# Nanobody replacements against Vibrio cholerae ModC

The target is the ABC transporter domain of ModC, the molybdenum import ATP-binding protein of Vibrio cholerae serotype O1: MSEVILQLQKRLGETQLDVDLRLPAVGICAIFGRSGAGKTSLINLISGLTTPDVGEIHLAGRTLFSSSQGIQLPIEQRKIGYVFQDARLFPHYTVRGNLNYGVTDADPEYFASVTRLLALEPLLVRYPRDLSGGEKQRVAIGRALLSKPDLLLMDEPLASLDMPRKKEVMPFLENLAQHFRLPILYVSHSMQEILRLADHLVVLEQGKVLSAGPIEQVWSSKAMRPWQSFS

The starting nanobody, numbered sequentially along its chain: QVQLQESGGGLVQPGGSLRLSCAASGSIVRGNYVGWYRQAPGKQREPVAISFPSGTTKYAEPVKGRFTISRDNAQNKVYLQMNSLKPEDTAVYYCWLFDIPRFELSWGQGTQVTVSS

The predicted pose of the binder on its target:
Amino acid sequence: MSEVILQLQKRLGETQLDVDLRLPAVGICAIFGRSGAGKTSLINLISGLTTPDVGEIHLAGRTLFSSSQGIQLPIEQRKIGYVFQDARLFPHYTVRGNLNYGVTDADPEYFASVTRLLALEPLLVRYPRDLSGGEKQRVAIGRALLSKPDLLLMDEPLASLDMPRKKEVMPFLENLAQHFRLPILYVSHSMQEILRLADHLVVLEQGKVLSAGPIEQVWSSKAMRPWQSFS
Amino acid sequence: QVQLQESGGGLVQPGGSLRLSCAASGSIVRGNYVGWYRQAPGKQREPVAISFPSGTTKYAEPVKGRFTISRDNAQNKVYLQMNSLKPEDTAVYYCWLFDIPRFELSWGQGTQVTVSS
Repeated sequence: MSEVILQLQKRLGETQLDVDLRLPAVGICAIFGRSGAGKTSLINLISGLTTPDVGEIHLAGRTLFSSSQGIQLPIEQRKIGYVFQDARLFPHYTVRGNLNYGVTDADPEYFASVTRLLALEPLLVRYPRDLSGGEKQRVAIGRALLSKPDLLLMDEPLASLDMPRKKEVMPFLENLAQHFRLPILYVSHSMQEILRLADHLVVLEQGKVLSAGPIEQVWSSKAMRPWQSFS
Repeated sequence: QVQLQESGGGLVQPGGSLRLSCAASGSIVRGNYVGWYRQAPGKQREPVAISFPSGTTKYAEPVKGRFTISRDNAQNKVYLQMNSLKPEDTAVYYCWLFDIPRFELSWGQGTQVTVSS
């Protein structure tokens, strides 16, 4: 049973984004492809930052968008956490302040669970300027999780990090989906990240899905041949 | 640093068999991705076989039914059994391993397989 249903079209200049995907309710699904393939545009449509021309978006039994039914949920009602490549932490708030931004109902046990999982406890009194890139990303992930989302979107969350910082963050990403029982859409161009993290893989090229499914099936497919050199 | 060393290549007649072996330094075959690629003269490197951390194996279409990847976790080795060899299988064969905990990809130096009548 799919918990994330994406049936949508969107004109992106000269490229037509056209996807028909049903993704698992729990786990990391990587969205992979060349620059300009429509990866970021796809997760922006899901989050509501942009609007599809036509189609359906369903999440956790809820309809986020339906052109046929005239449904378009505003961003704040979609229950989606979005982790950007550059973390986008508020510089004048402490780590605790960033984590609690937008939290309306205190939940101390959940806060403790998130901060423990992400090893954020010793950082809570610091400001973003005092954090490494890896620490910033862990805070951004924690902030997104504390909104209690039904879906987590990550747009190249490791792309700006050097290898030591990537290795610092990778263990935290590995366990998120199973620990919190939620789907994660992970946009990346790194096959190594995908092999480490993903259970499901979507290969996107020029707005079209070339292959989608369990990583073991997709990785061996014809669509992946250009990328199998790992360089 | 993981070191991979292939062996078992050579000259064989069409229809013959070869078994390639890949020895890895350290106890890192268990639980990681391991696989084989090949590169024929004038062509790009292409996948041959992969063994996933789960134990699932997958093969490129040209070799399905003829090649079998396996691993020996105790001896820290990966094998490729190649049966019913064809001239099209002539290539340098490379072992690779992705060390999941260390987030590191390693390649062997390659071993030549030549299938010629």

All structures and binding outcomes here are computed, and none has been tested by experiment.

## 1. What does T to E at position 56 do?

Computed binding goes down sharply. In the starting design, this CDR2 threonine lies against the target's E216 and hydrogen-bonds to it. The mutant cannot be placed reliably on the target, perhaps because glutamate is longer and brings a negative charge up to another one.

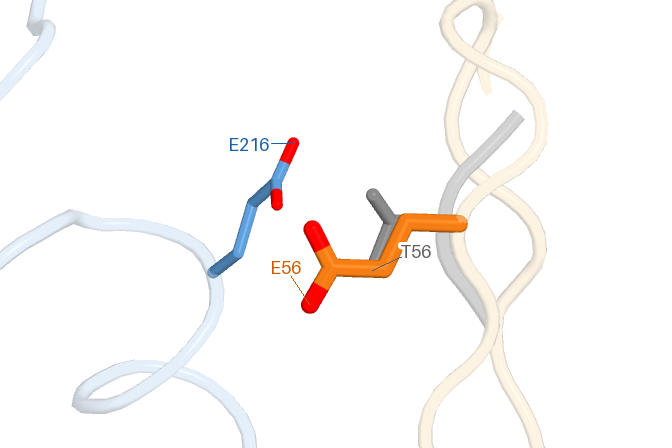
T to E at position 56, overlaid on the earlier pose near target E216, with the old side chain gray, the new one orange and target residues blue. Throughout, dashed lines are the polar contacts of just the one model drawn; only those that persist from model to model count as bonds in the text.

## 2. How does F to S at position 98 fare?

It is predicted to be very damaging. The binder's F98, in CDR3, rests against target Q192, L195 and R196. Serine is too small to cover that surface, a likely reason why the mutant has no dependable binding position.

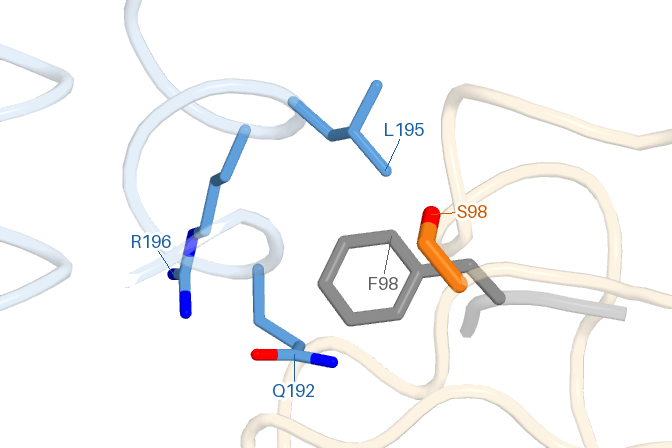
F to S at position 98, with target Q192, L195 and R196.

## 3. What follows from Y to W at position 33?

A large predicted loss follows. The CDR1 tyrosine both touches target L195 and hydrogen-bonds to its backbone. Tryptophan is bulkier and lacks the hydroxyl, and the model no longer settles on a bound arrangement.

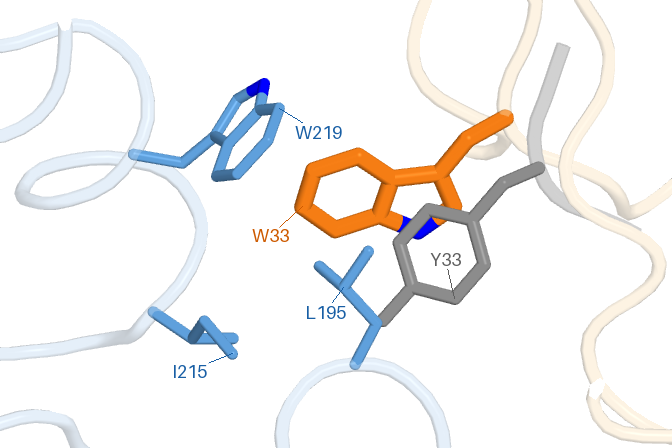
Y to W at position 33, with target L195, I215 and W219.

## 4. And Y to L at position 33?

This mutant is also predicted to bind far worse, and its placement is uncertain. Leucine is greasy enough to suit target L195, but its side chain cannot hydrogen-bond. Both replacements suggest that the site needs tyrosine's reach and hydroxyl together.

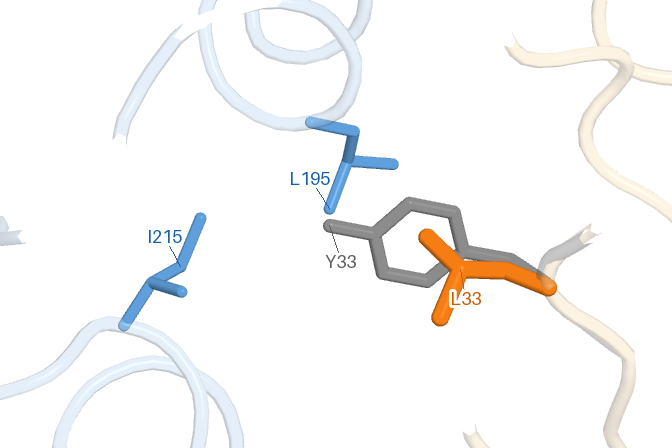
Y to L at position 33, overlaid on the earlier pose near target L195 and I215.

## 5. What happens with F to H at position 98?

The modelled interaction gets much weaker, and no trustworthy pose emerges. Histidine keeps a flat ring but is smaller and more polar, probably a poor match for target L195 and the hydrocarbon stems of Q192 and R196.

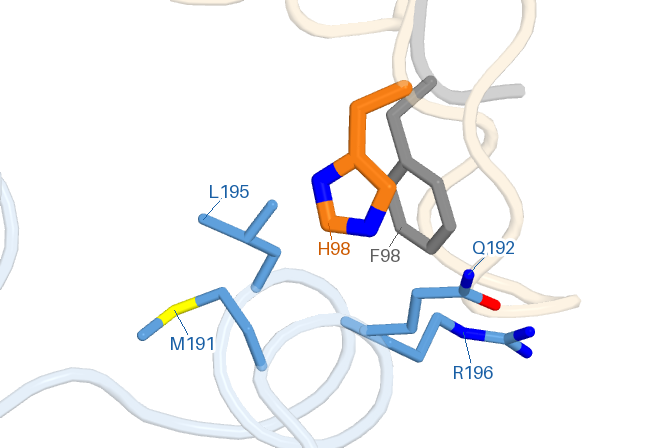
F to H at position 98, overlaid on the earlier pose near target M191, Q192, L195 and R196.

## 6. What does F to M at position 103 do?

It is predicted to be advantageous, and this mutant becomes the best design so far. The CDR3 phenylalanine touches target M163, K167, M170, Q192, E193 and R196; methionine keeps all but M163 and K167.

The backbone hydrogen bond to target R196 moves from binder I100 to P101, while binder I50 and L105 lose touch with target W219 and F230, respectively. The contacts do not account for the gain, though a flexible side chain may let the loop settle more comfortably.

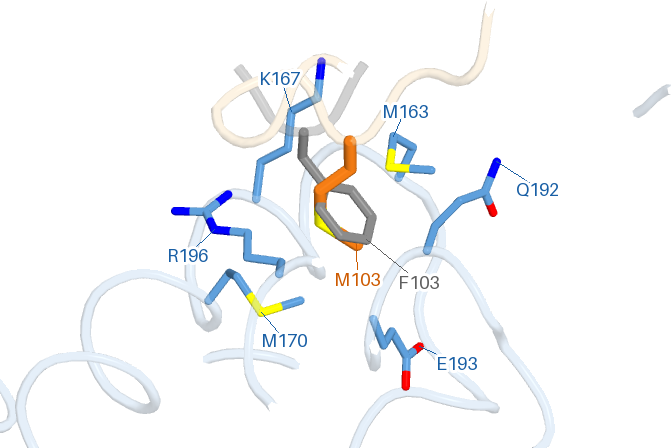
F to M at position 103, with target M163, K167, M170, Q192, E193 and R196.

## 7. How does F to E at position 98 fare?

Computed binding falls steeply, leaving the nanobody's position in doubt. Glutamate could in principle pair with target R196, but it gives up the ring that covers Q192, L195 and R196. Burying a charge beside leucine is probably costly.

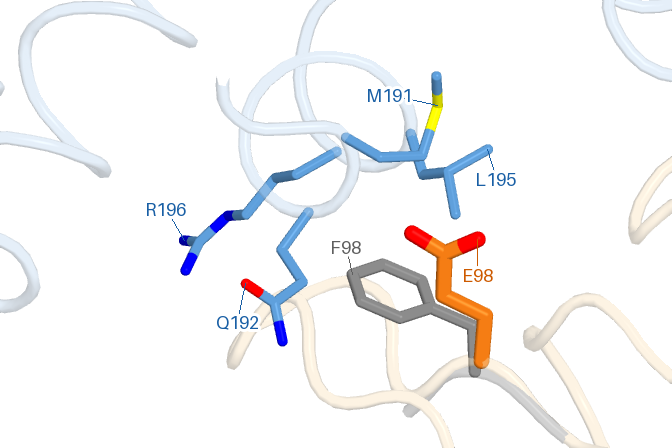
F to E at position 98, overlaid on the earlier pose near target M191, Q192, L195 and R196.

## 8. What follows from T to R at position 56?

The mutant is predicted to bind far worse. Arginine keeps threonine's contact with target E216 and adds a salt bridge to it, and binder I50 regains target W219, so the contacts do not explain the loss. Since long side chains of either charge fare badly here, compactness may matter more than charge pairing.

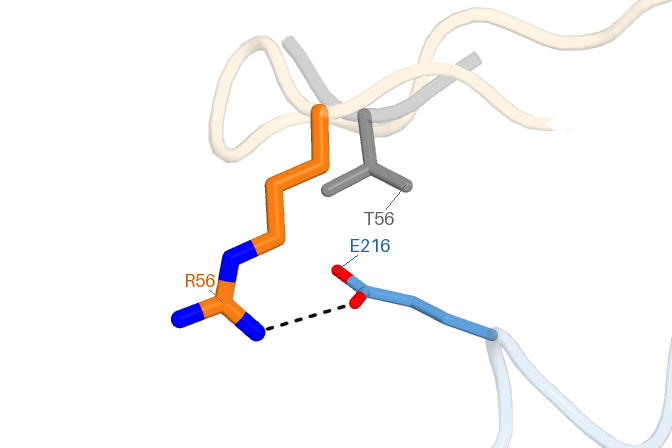
T to R at position 56, with target E216.

## 9. What happens with W to V at position 96?

This replacement is predicted to be very damaging. The binder's CDR3 tryptophan meets target W219, whereas valine makes no lasting contact. Gains elsewhere, including a salt bridge from binder E104 to target K167, do not compensate. Valine is probably too short to fill the space.

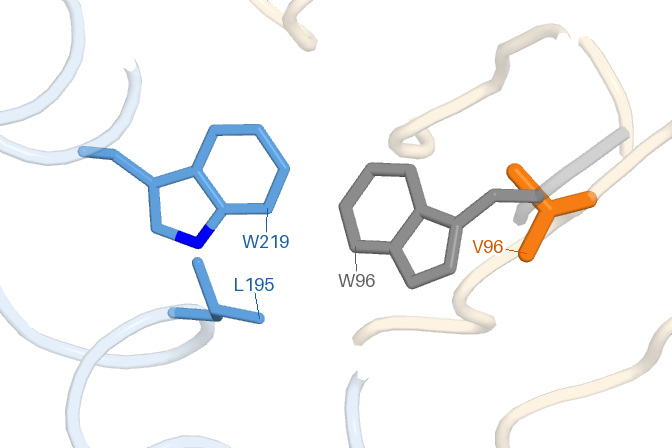
W to V at position 96, with target L195 and W219.

## 10. What does F to W at position 98 do?

It brings a large predicted loss, with no reliable docking against target Q192, L195 and R196. Tryptophan is aromatic but may be too big. With smaller, polar, charged and larger replacements all faring badly, the site appears to need phenylalanine's particular size and nonpolar face.

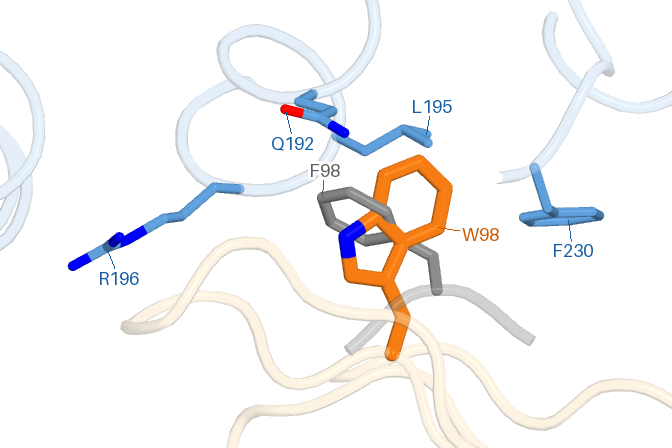
F to W at position 98, with target Q192, L195, R196 and F230.

## 11. How does M to Y at position 103 fare?

It is predicted to be tolerated, with about the same binding, so methionine stays. Tyrosine keeps methionine's contacts, reaches target M163 and K167, and hydrogen-bonds to the backbone of E193. The backbone bond to target R196 shifts from binder P101 back to I100. The new hydrogen bond may offset some cost of a rigid ring, which would explain why tyrosine matches methionine and phenylalanine does not.

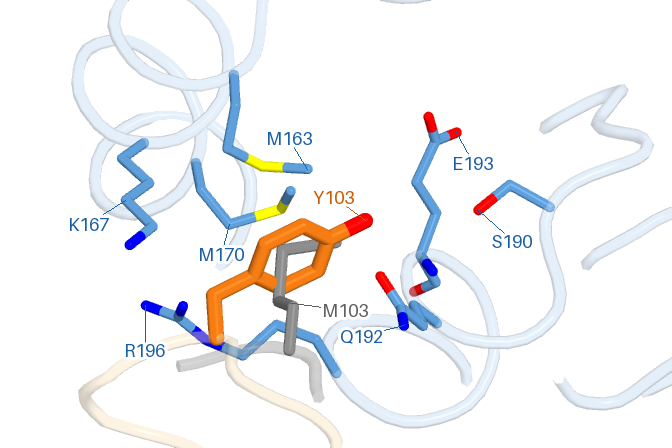
M to Y at position 103, with target M163, K167, M170, S190, Q192, E193 and R196.

## 12. What follows from I to Y at position 100?

Computed binding goes down. The CDR3 isoleucine leans on target R196; tyrosine does too, and adds hydrogen bonds to it involving the backbone of each partner. These contacts leave the loss unexplained, though the ring may be awkward to accommodate.

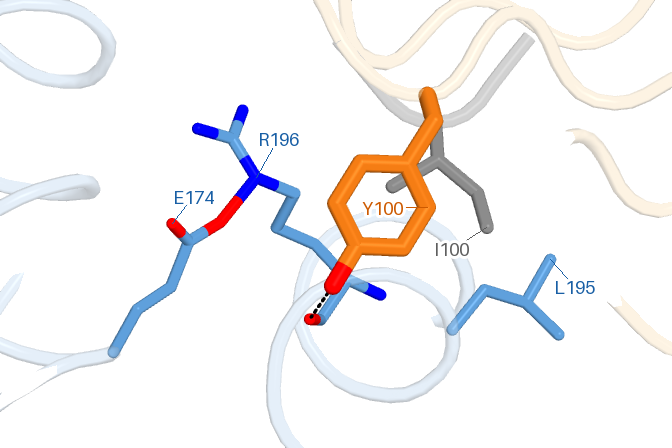
I to Y at position 100, with target E174, L195 and R196.

## 13. And I to K at position 100?

The modelled interaction gets much stronger, making this the best design so far, with M103 and K100. Lysine keeps the contact with target R196 and adds a hydrogen bond from its own backbone. Among other shifts, binder E104 forms a salt bridge with target K167, and binder M103 reaches target M163.

Tyrosine also makes the backbone bond, so that alone cannot explain the gain. Lysine's flexibility or charge may help, perhaps through the nearby target E174, although no salt bridge to it appears.

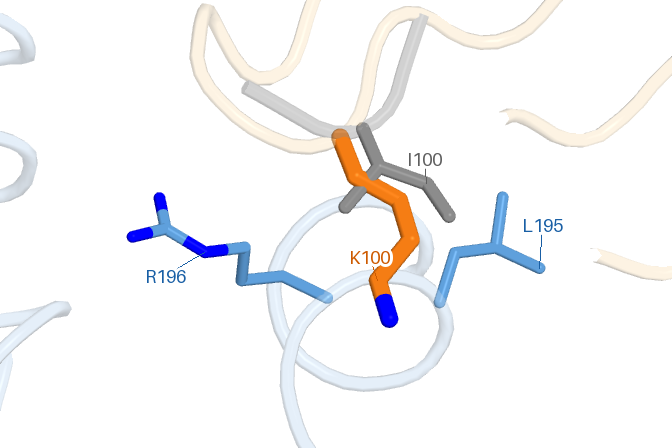
I to K at position 100, with target L195 and R196.

## 14. What does L to V at position 105 do?

Predicted binding is essentially unchanged, and leucine is retained. Either side chain at this CDR3 position touches target F230. Binder Y37 and W96 gain contacts and M103 loses target E193, to no net effect. F230 lies in a loop, which may adapt to either hydrophobic partner.

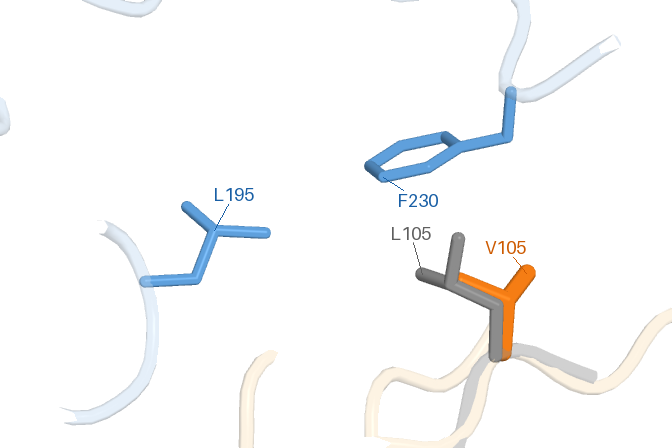
L to V at position 105, with target L195 and F230.

## 15. What happens with W to L at position 96?

The outcome is a large predicted loss. In the best design so far, the binder's W96 only grazes target W219 and F230; leucine lies against F230 alone. Such light contacts hardly explain the drop. Taken with valine, it suggests that the broad ring fills space or supports the binder's own shape.

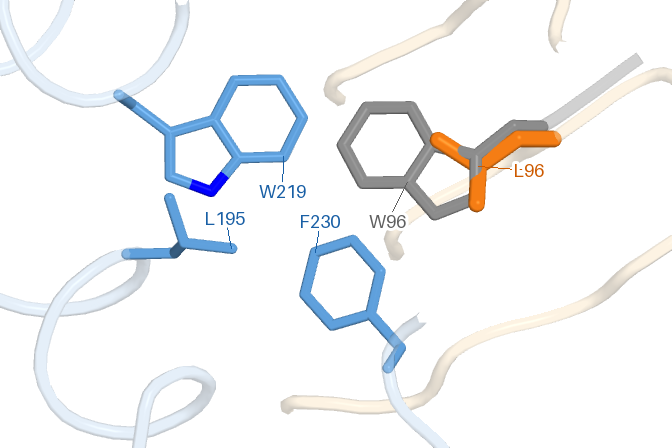
W to L at position 96, with target L195, W219 and F230.

## 16. How does K to E at position 100 fare?

It is predicted to be very damaging. Lysine touches target R196 and bonds to it through the backbone, while the glutamate mutant has no convincing bound position. An acid might seem suited to arginine, but the results here fit better with a preference for positive charge, possibly owing to target E174.

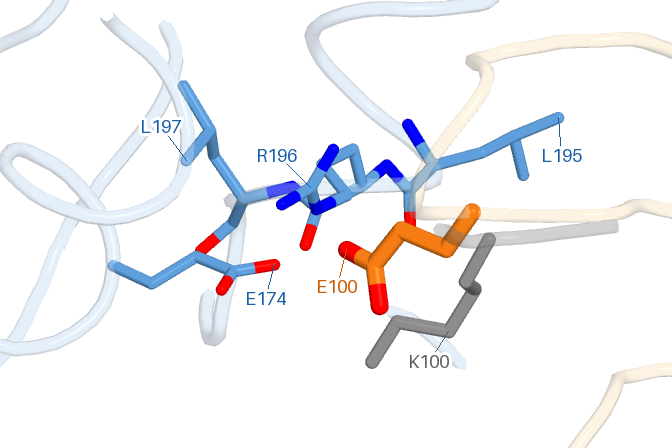
K to E at position 100, overlaid on the earlier pose near target E174, L195, R196 and L197.

## 17. What follows from K to T at position 58?

Computed binding goes up, and the replacement is kept. The CDR2 lysine lies against target E216 and S220 without forming a salt bridge, whereas threonine hydrogen-bonds to S220. Binder Y37 also gains a hydrogen bond to target Q228, while M103 lets go of target M163. A short hydroxyl side chain probably suits the serine better than a long, mobile one.

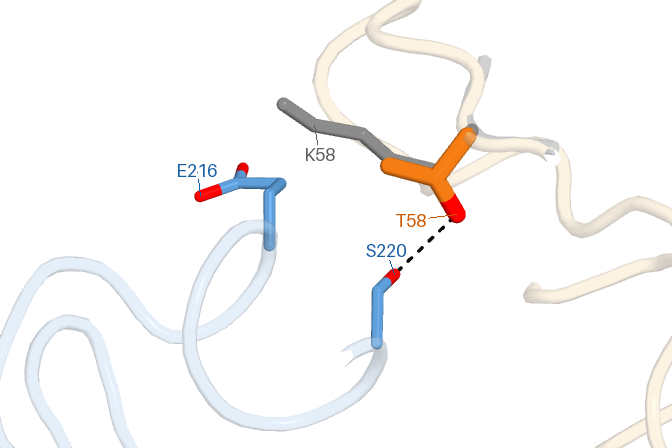
K to T at position 58, with target E216 and S220.

## Which design comes out best, and what does this target want?

The best design overall combines F to M at position 103, I to K at position 100 and K to T at position 58. It is predicted to bind far better than the start, with a confidently modelled interface: QVQLQESGGGLVQPGGSLRLSCAASGSIVRGNYVGWYRQAPGKQREPVAISFPSGTTTYAEPVKGRFTISRDNAQNKVYLQMNSLKPEDTAVYYCWLFDKPRMELSWGQGTQVTVSS

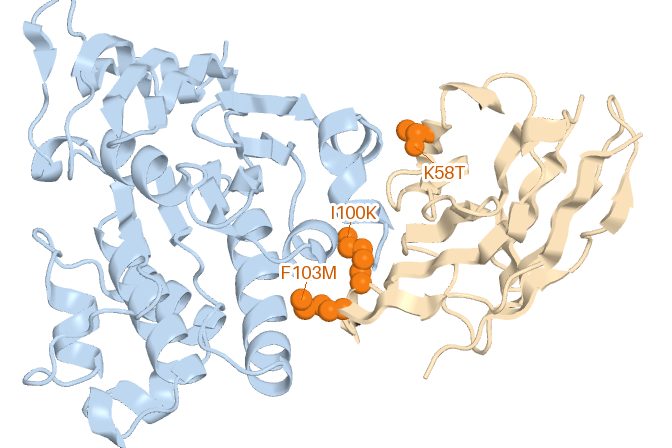
The final complex, with the target pale blue, the binder pale orange and side chains that differ from the start as orange spheres.

The predictions favor keeping an aromatic core on the binder against the target's helices: Y33 hydrogen-bonded to the backbone of L195, F98 against Q192 and L195, and W96 beside W219. Every replacement tried at these positions is predicted to be very damaging, even the aromatic ones.

Around that core, they favor lysine at binder position 100 beside target R196, and methionine or tyrosine at 103 against target M170, Q192, E193 and R196. In CDR2 they favor compact threonines at 56 and 58, facing target E216 and S220. Position 105 accepts leucine or valine.

They argue against resizing the core rings, long charged side chains at 56, and glutamate or tyrosine at 100. An added salt bridge or hydrogen bond does not by itself assure a predicted gain.